Variants of an antibody Fv against TdcF

The target was the reactive intermediate deaminase TdcF from Bacteroidota: MKHKILTEKAPQPSGNYSQAIQVENLVFISGQLPIKDNILLLDDHHNACRQCLENISNICIAAGGTINDIVKLNVYYTDVNYSIALDEVITEFFEAPFPARIRLGVTVISKGAKIEIDAIMCKKK

The starting Fv, numbered sequentially along its heavy (H:) and light (L:) chains, was: VH: QVQLVQSGAEVKKPGASVKVSCKASGYTFTSYSINWVRQAPRQGLEWMGMIFPSNGVARYAQKFKDRVTMTRDTSTSTVYMELSSLRSEDTAVYYCARFPWYITPDDGRDYWGQGTLVTVSS VL: DIVMTQTPLSLSVTPGQPASISCRSSESLLSDDDFNYLYWYLHKPGQPPQLLIYLASYRASGVPDRFSGSGSGTDFTLKISRVEAEDVGVYYCMQRGGGRFTFGGGTKVEIK

A model of the two together, with the target as the first chain:
Amino acid sequence: MKHKILTEKAPQPSGNYSQAIQVENLVFISGQLPIKDNILLLDDHHNACRQCLENISNICIAAGGTINDIVKLNVYYTDVNYSIALDEVITEFFEAPFPARIRLGVTVISKGAKIEIDAIMCKKK
Amino acid sequence: QVQLVQSGAEVKKPGASVKVSCKASGYTFTSYSINWVRQAPRQGLEWMGMIFPSNGVARYAQKFKDRVTMTRDTSTSTVYMELSSLRSEDTAVYYCARFPWYITPDDGRDYWGQGTLVTVSS
Amino acid sequence: DIVMTQTPLSLSVTPGQPASISCRSSESLLSDDDFNYLYWYLHKPGQPPQLLIYLASYRASGVPDRFSGSGSGTDFTLKISRVEAEDVGVYYCMQRGGGRFTFGGGTKVEIK
């Protein structure tokens, strides 16, 4: 049975999707843009990466865990410097073993964003 | 322009602690980590650890993890490195630094403080 | 922790001649975006370290083009095509992996 996860501490869904969905102990977190207080962060690669992960962290908390419960990250960027900045910023939120990861360069991300990150969380039993 | 300005030289006895400051200016303080690197006389460069000013998280080199504490004060854009249980081997110049992360020429540079000499003598 | 091994420990170079410094890491420094997190520094007495090369092969701002970096994975090389008097100092490689940094032992370059 699917359970909706929603927090006001991350951007509200703006369409036909959920912020996150829990099935059993897995939580599937929607793509997080670097948006804080309805403002898209474009001018600092590190802060944009950080904001994506802060949004994910807030969703993990709302799901009853922490960002350390993330087992998979999917990363999309339009400028490779966002991907390079993420390699520093990820160590701000994680220690080894790091989540499984894919990173892809893409042409366009919604709202003119330059980075987007989605995640899979595995809650402790 | 980005600037890292460190506190002045210190003389300490073995067993004491030292706290070195590094004040950042010319950029968004919370955006980048600050690293601490030291060099003892006739020794190589040695990374001690880093701090993320955004949330105060620090990561320490294994060698120093039991004796070093890094903190920050966002209201003054200042990071601190405190090294405890000092020994004569801790005599060194201590640097704070913001390391390079980007491909472009404007972002492909680092910034270093001027260095702080800490002398540990009995 | 990743171990960085530099060779040689020292070089004496006739002015205008080339120099080459090797750096080997105990683990691959290649990221999943194909960047090598390897950096070269020059440290002169009385000054902070000076960045020469970042991401293995990119020259830092203001660094002369006689400096070049190459290599991938675990083996990296810094080359100076023509050594000048101002190039005297100790050269270090540094890695950035897993949120930790490690310097190599250094290579002292002198003019003979």

All structures and binding outcomes described here were computed, not measured.

Round 1. The predicted effect of L:Y37A was strongly unfavorable for binding. In the starting design, which served as the baseline, L:Tyr37 of CDR-L1 lay against the target's Asp87 and hydrogen-bonded to it. Alanine offers neither the ring nor the hydroxyl, which may explain why the variant could not be placed reliably on the target.

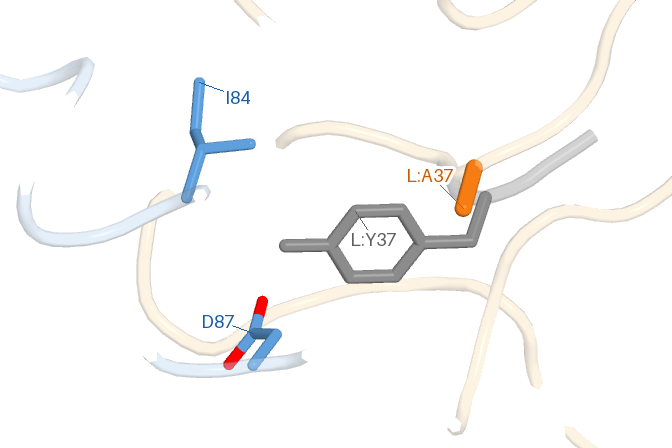
L:Y37A beside Ile84 and Asp87, with the old side chain in gray, the new one in orange and target residues in blue. Here and below, any dashes link polar atoms that lie close in one sampled model; a bond that most other predictions lack is treated as absent in the text.

Round 2. When introduced into the baseline, H:S33F + H:F52K + L:G99R severely impaired predicted binding. H:Ser33 in CDR-H1 had hydrogen-bonded to target Glu88 through both backbone and side chain. H:Phe52 in CDR-H2 had covered target Glu88, Thr91 and Glu92, while L:Gly99 in CDR-L3 only grazed Thr91. No dependable complex emerged. Crowding at the small residues and loss of the aromatic cover were both plausible causes, but their effects could not be separated.

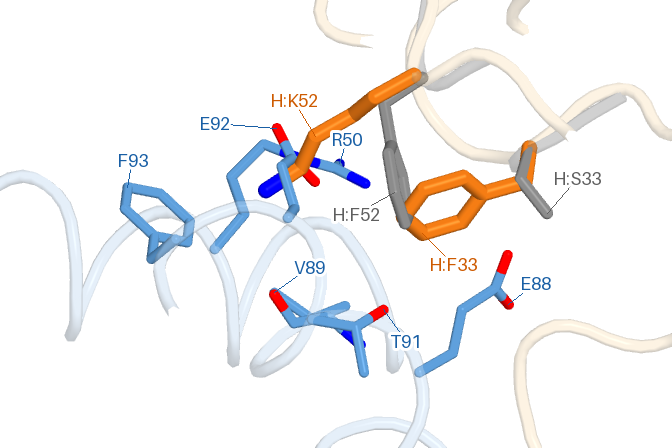
H:F52K + H:S33F laid onto the baseline pose, near target Arg50, Glu88, Thr91 and Glu92.

Round 3. Once L:F35I was introduced, the modelled binding was neither appreciably tighter nor weaker. L:Phe35 in CDR-L1 had rested on target Val80 and Ile84. Isoleucine kept only the Ile84 contact, but L:Tyr37 now touched that residue too. A smaller hydrophobic side chain thus seemed adequate for this nonpolar patch. The change was not carried forward.

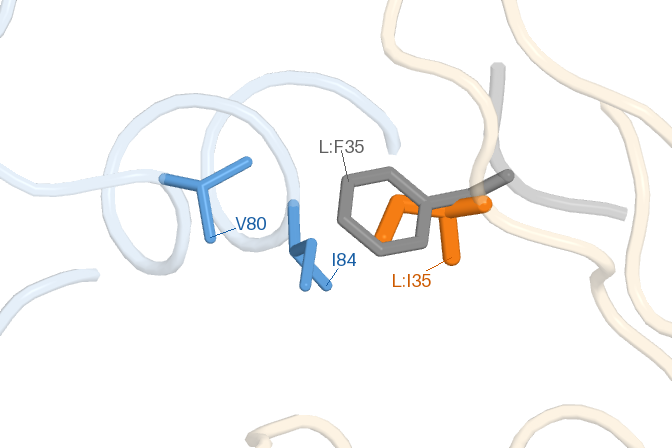
L:F35I beside target Val80 and Ile84.

Round 4. With H:W101K made, the Fv was expected to bind far worse. H:Trp101 in CDR-H3 had pressed against target His46 and Glu88 and donated a hydrogen bond to the latter. Although lysine could in principle pair with that glutamate, the variant had no well-defined binding mode. A flexible, charged chain was apparently a poor substitute for the broad indole ring.

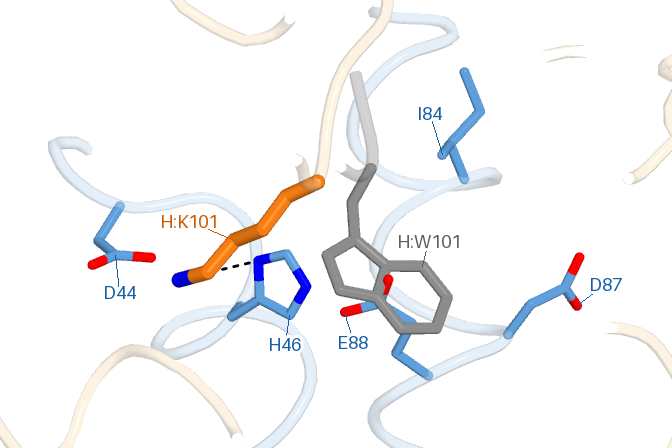
H:W101K among target Asp44, His46, Ile84, Asp87 and Glu88.

Round 5. The interface after H:S33Y + H:S54K + L:D32W was predicted to be much less stable. In the baseline, H:Ser33 bonded to target Glu88, and H:Ser54 in CDR-H2 bonded to target Arg50 and Glu92. L:Asp32 in CDR-L1 formed salt bridges with target Arg101 and Arg103, despite the like charge of Asp87 nearby. The changes added bulk at each site and removed that acidic partner. Any of them might have contributed, since the variant's placement was too uncertain to interpret.

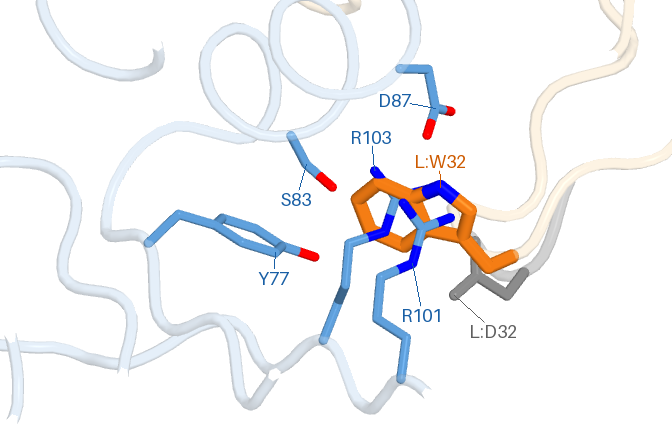
L:D32W laid onto the baseline pose, near target Tyr77, Ser83, Asp87, Arg101 and Arg103.

Round 6. The computed verdict on L:Y37V was a probable large loss in affinity. As with alanine, no trustworthy complex was obtained. Valine supplies more nonpolar bulk than alanine, but it presumably lacked the reach and the hydroxyl with which tyrosine engaged target Asp87.

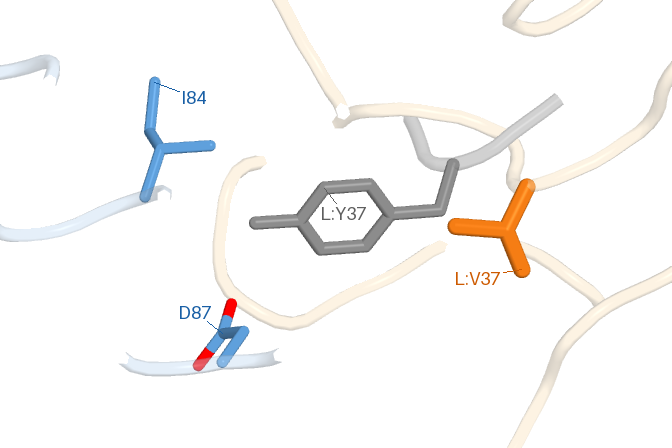
L:Y37V beside target Ile84 and Asp87.

Round 7. The effect of H:S33H was modelled as highly unfavorable for binding. Here the serine bonded to target Glu88 was replaced alone, and that sufficed to leave the Fv without a credible position on the target. Histidine can also form hydrogen bonds, so the likelier difficulty was fitting its ring into a space suited to a small hydroxyl.

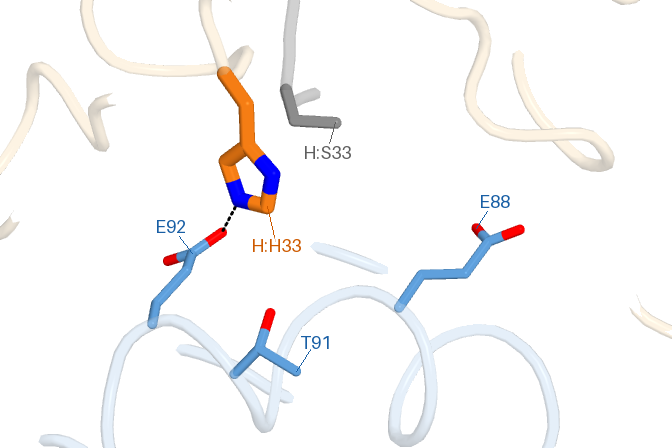
H:S33H near target Glu88, Thr91 and Glu92.

Round 8. Introduced together, H:W101Q + H:Y102N + L:G99N greatly impaired predicted binding. Next to H:Trp101, H:Tyr102 had contacted target His45, His46, Asn81 and Ala85, with a hydrogen bond to His46. The variant gave no reliable contacts for comparison. Exchanging both CDR-H3 rings for small amides probably sacrificed much packing surface, although the light-chain change near target Thr91 may also have mattered.

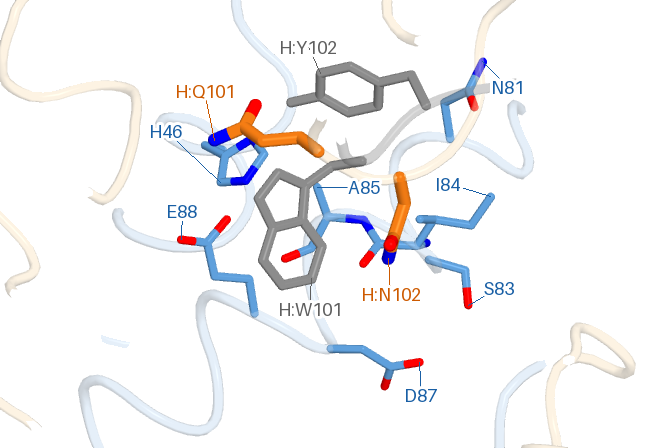
H:Y102N + H:W101Q laid onto the baseline pose, near target His46, Asn81, Ile84, Ala85 and Glu88.

Round 9. Once H:S33R + L:D32Y + L:D33R was introduced, the Fv became a far weaker binder in the prediction. L:Asp33 had hydrogen-bonded to target Tyr77 and Ser83 and joined L:Asp32 in pairing with target Arg103. No convincing arrangement was found for the variant. Removing both acids and placing arginine opposite a basic patch plausibly turned attraction into repulsion, but the bulky replacement of H:Ser33 could have been enough by itself.

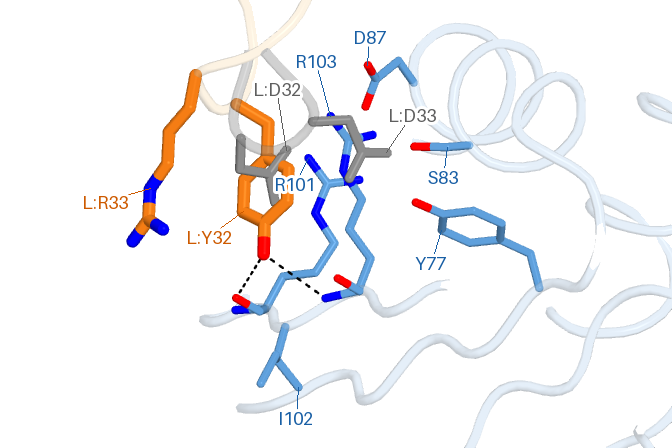
L:D32Y + L:D33R near target Tyr77, Ser83, Asp87, Arg101 and Arg103.

Round 10. With H:N55S made, the Fv was predicted to bind far better, and this variant became the baseline. H:Asn55 in CDR-H2 had leaned on target Glu92 and hydrogen-bonded to it. Serine kept the bond without the packing, and H:Arg59 gained a hydrogen bond to the backbone of the same glutamate. The shorter side chain may have let the loop settle more comfortably against the helix.

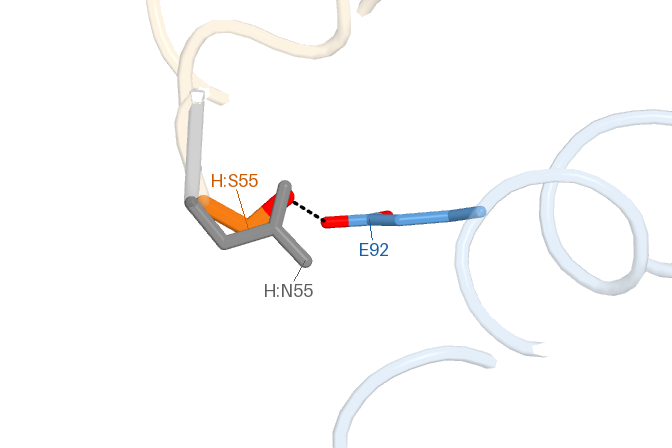
H:N55S beside target Glu92.

Round 11. The modelled interface after H:P100A + L:D34G + L:F101Y was more stable, and all three changes entered the baseline. None of the original residues, in CDR-H3, CDR-L1 and CDR-L3 respectively, had touched the target consistently. Of their replacements, only L:Tyr101 brushed it, at Glu88. Elsewhere, H:Trp101 gained contact with target Ile84, while target Arg103 gained a hydrogen bond from L:Ser31 and packing from L:Asp32. The backbone bond from H:Ser33 to target Glu88 was lost, as was the bond from L:Asp33 to target Tyr77. Removing a proline and adding a glycine may have let the loops adjust, but no single change could be credited.

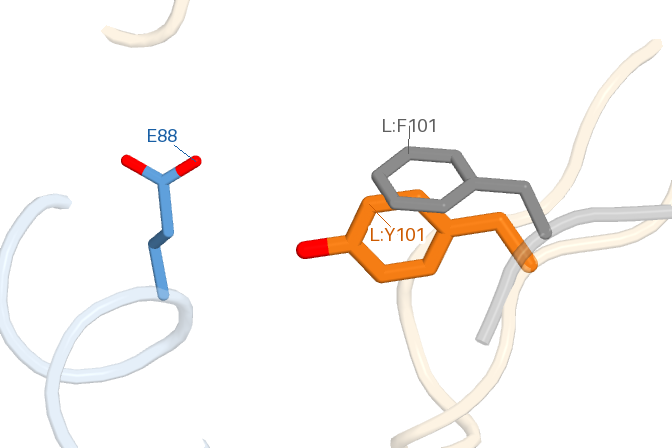
L:F101Y beside target Glu88.

Round 12. The prediction for H:S33R + H:M50L + H:I103K pointed to a large loss in affinity. H:Ile103 in CDR-H3 had sat against target Ile84, its backbone bonded to target Asn81, whereas H:Met50 in CDR-H2 scarcely reached target Thr91. The complex could no longer be modelled with confidence. Lysine would bring charge to a nonpolar contact, though enlarging H:Ser33 again offered a competing explanation.

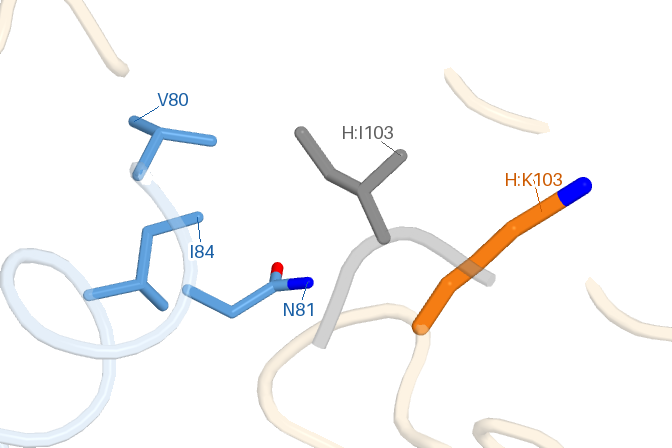
H:I103K near target Val80, Asn81 and Ile84.

Round 13. The computed effect of H:S54R + H:W101V + L:Y37V was strongly unfavorable for binding. H:Arg54 formed a salt bridge with target Glu54, but it lost serine's hydrogen bonds to target Arg50 and Glu92 and brought positive charge close to target Lys36 and Arg50. H:Val101 still touched target His46 but gave up Ile84 and Glu88, and L:Val37 fell short of target Asp87. Hydrogen bonds from the H:Ser31 backbone to target Arg50 and from L:Ser31 to target Arg103 also disappeared. The new salt bridge apparently could not offset the combined losses.

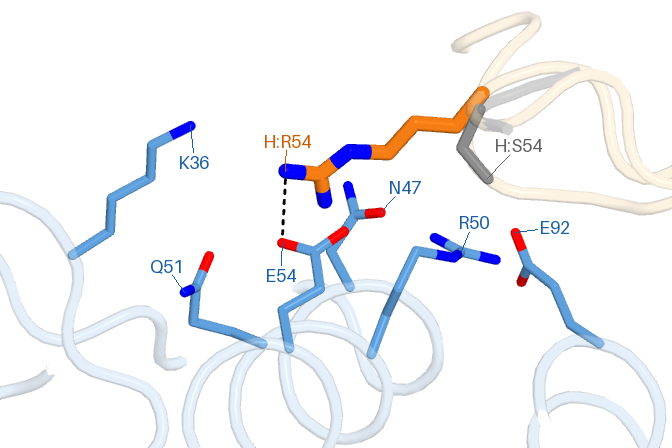
H:S54R among target Lys36, Arg50, Glu54 and Glu92.

Round 14. When introduced into the baseline, H:R59T + H:Y102L + L:F35P sharply impaired predicted binding. H:Arg59 in CDR-H2 had paired with target Glu95 and bonded to the backbone of Thr91 and Glu92, whereas threonine merely skimmed Thr91. H:Leu102 retained broad packing but lost tyrosine's hydrogen bonding to target His46. L:Pro35 kept target Ile84 but not Val80, and L:Asp32 no longer lay against target Arg103. Since losing Val80 had been tolerated in round 3, the missing polar contacts or proline's constraint on the loop seemed likelier causes.

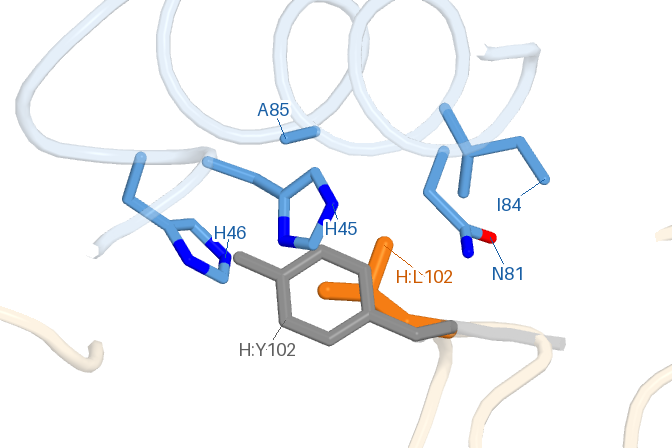
H:Y102L among target His45, His46, Asn81, Ile84 and Ala85.

Round 15. Once H:S31T was introduced, the Fv became a tighter binder in the prediction, and the change was kept. H:Ser31 in CDR-H1 had hydrogen-bonded to target Asp44 and Asn47 and, through its backbone, to Arg50. Threonine preserved the Asn47 and Arg50 bonds and added packing against Asn47, while H:Tyr32 took over the bond to Asp44. The extra methyl group probably improved the fit while leaving a hydroxyl available.

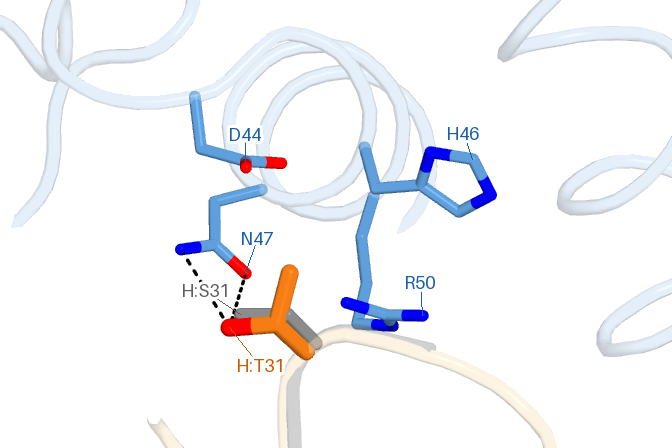
H:S31T near target Asp44, His46, Asn47 and Arg50.

The best design overall carried H:S31T + H:N55S + H:P100A + L:D34G + L:F101Y. Its interface was modelled with confidence, and it was predicted to bind far better than the starting Fv.

Its sequence was: VH: QVQLVQSGAEVKKPGASVKVSCKASGYTFTTYSINWVRQAPRQGLEWMGMIFPSSGVARYAQKFKDRVTMTRDTSTSTVYMELSSLRSEDTAVYYCARFAWYITPDDGRDYWGQGTLVTVSS VL: DIVMTQTPLSLSVTPGQPASISCRSSESLLSDDGFNYLYWYLHKPGQPPQLLIYLASYRASGVPDRFSGSGSGTDFTLKISRVEAEDVGVYYCMQRGGGRYTFGGGTKVEIK

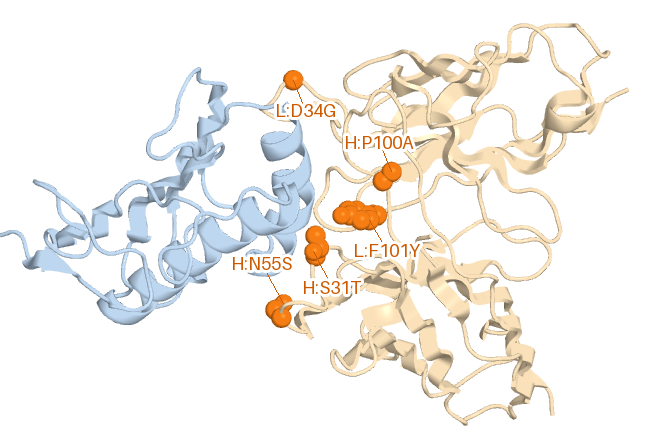
The whole final complex, with the target in pale blue, the binder in pale orange and the side chains that differ from the start as orange spheres.

Taken together, the predictions favored a binder that met this largely helical face of TdcF with rings at the center and small hydroxyls beside them. H:Trp101 and H:Tyr102 combined packing with hydrogen bonding around target His46 and Glu88, H:Phe52 covered Glu88, Thr91 and Glu92, and L:Tyr37 reached Asp87. Target Ile84 suited nonpolar partners, such as H:Ile103 and either phenylalanine or isoleucine at L:35. The short polar side chains of H:Thr31, H:Ser33, H:Ser54 and H:Ser55 served target Asn47, Arg50, Glu88 and Glu92.

At the edges, the predictions favored matching charges: L:Asp32 and L:Asp33 opposite the target's Arg101 and Arg103 patch, and H:Arg59 and L:Arg100 opposite its Glu95, although no round tested these pairings in isolation. The clearest changes to avoid were enlarging H:Ser33 and replacing the ring of H:Trp101 or L:Tyr37. Positive charge near the target's arginines also appeared unfavorable, on the weaker evidence of combined changes.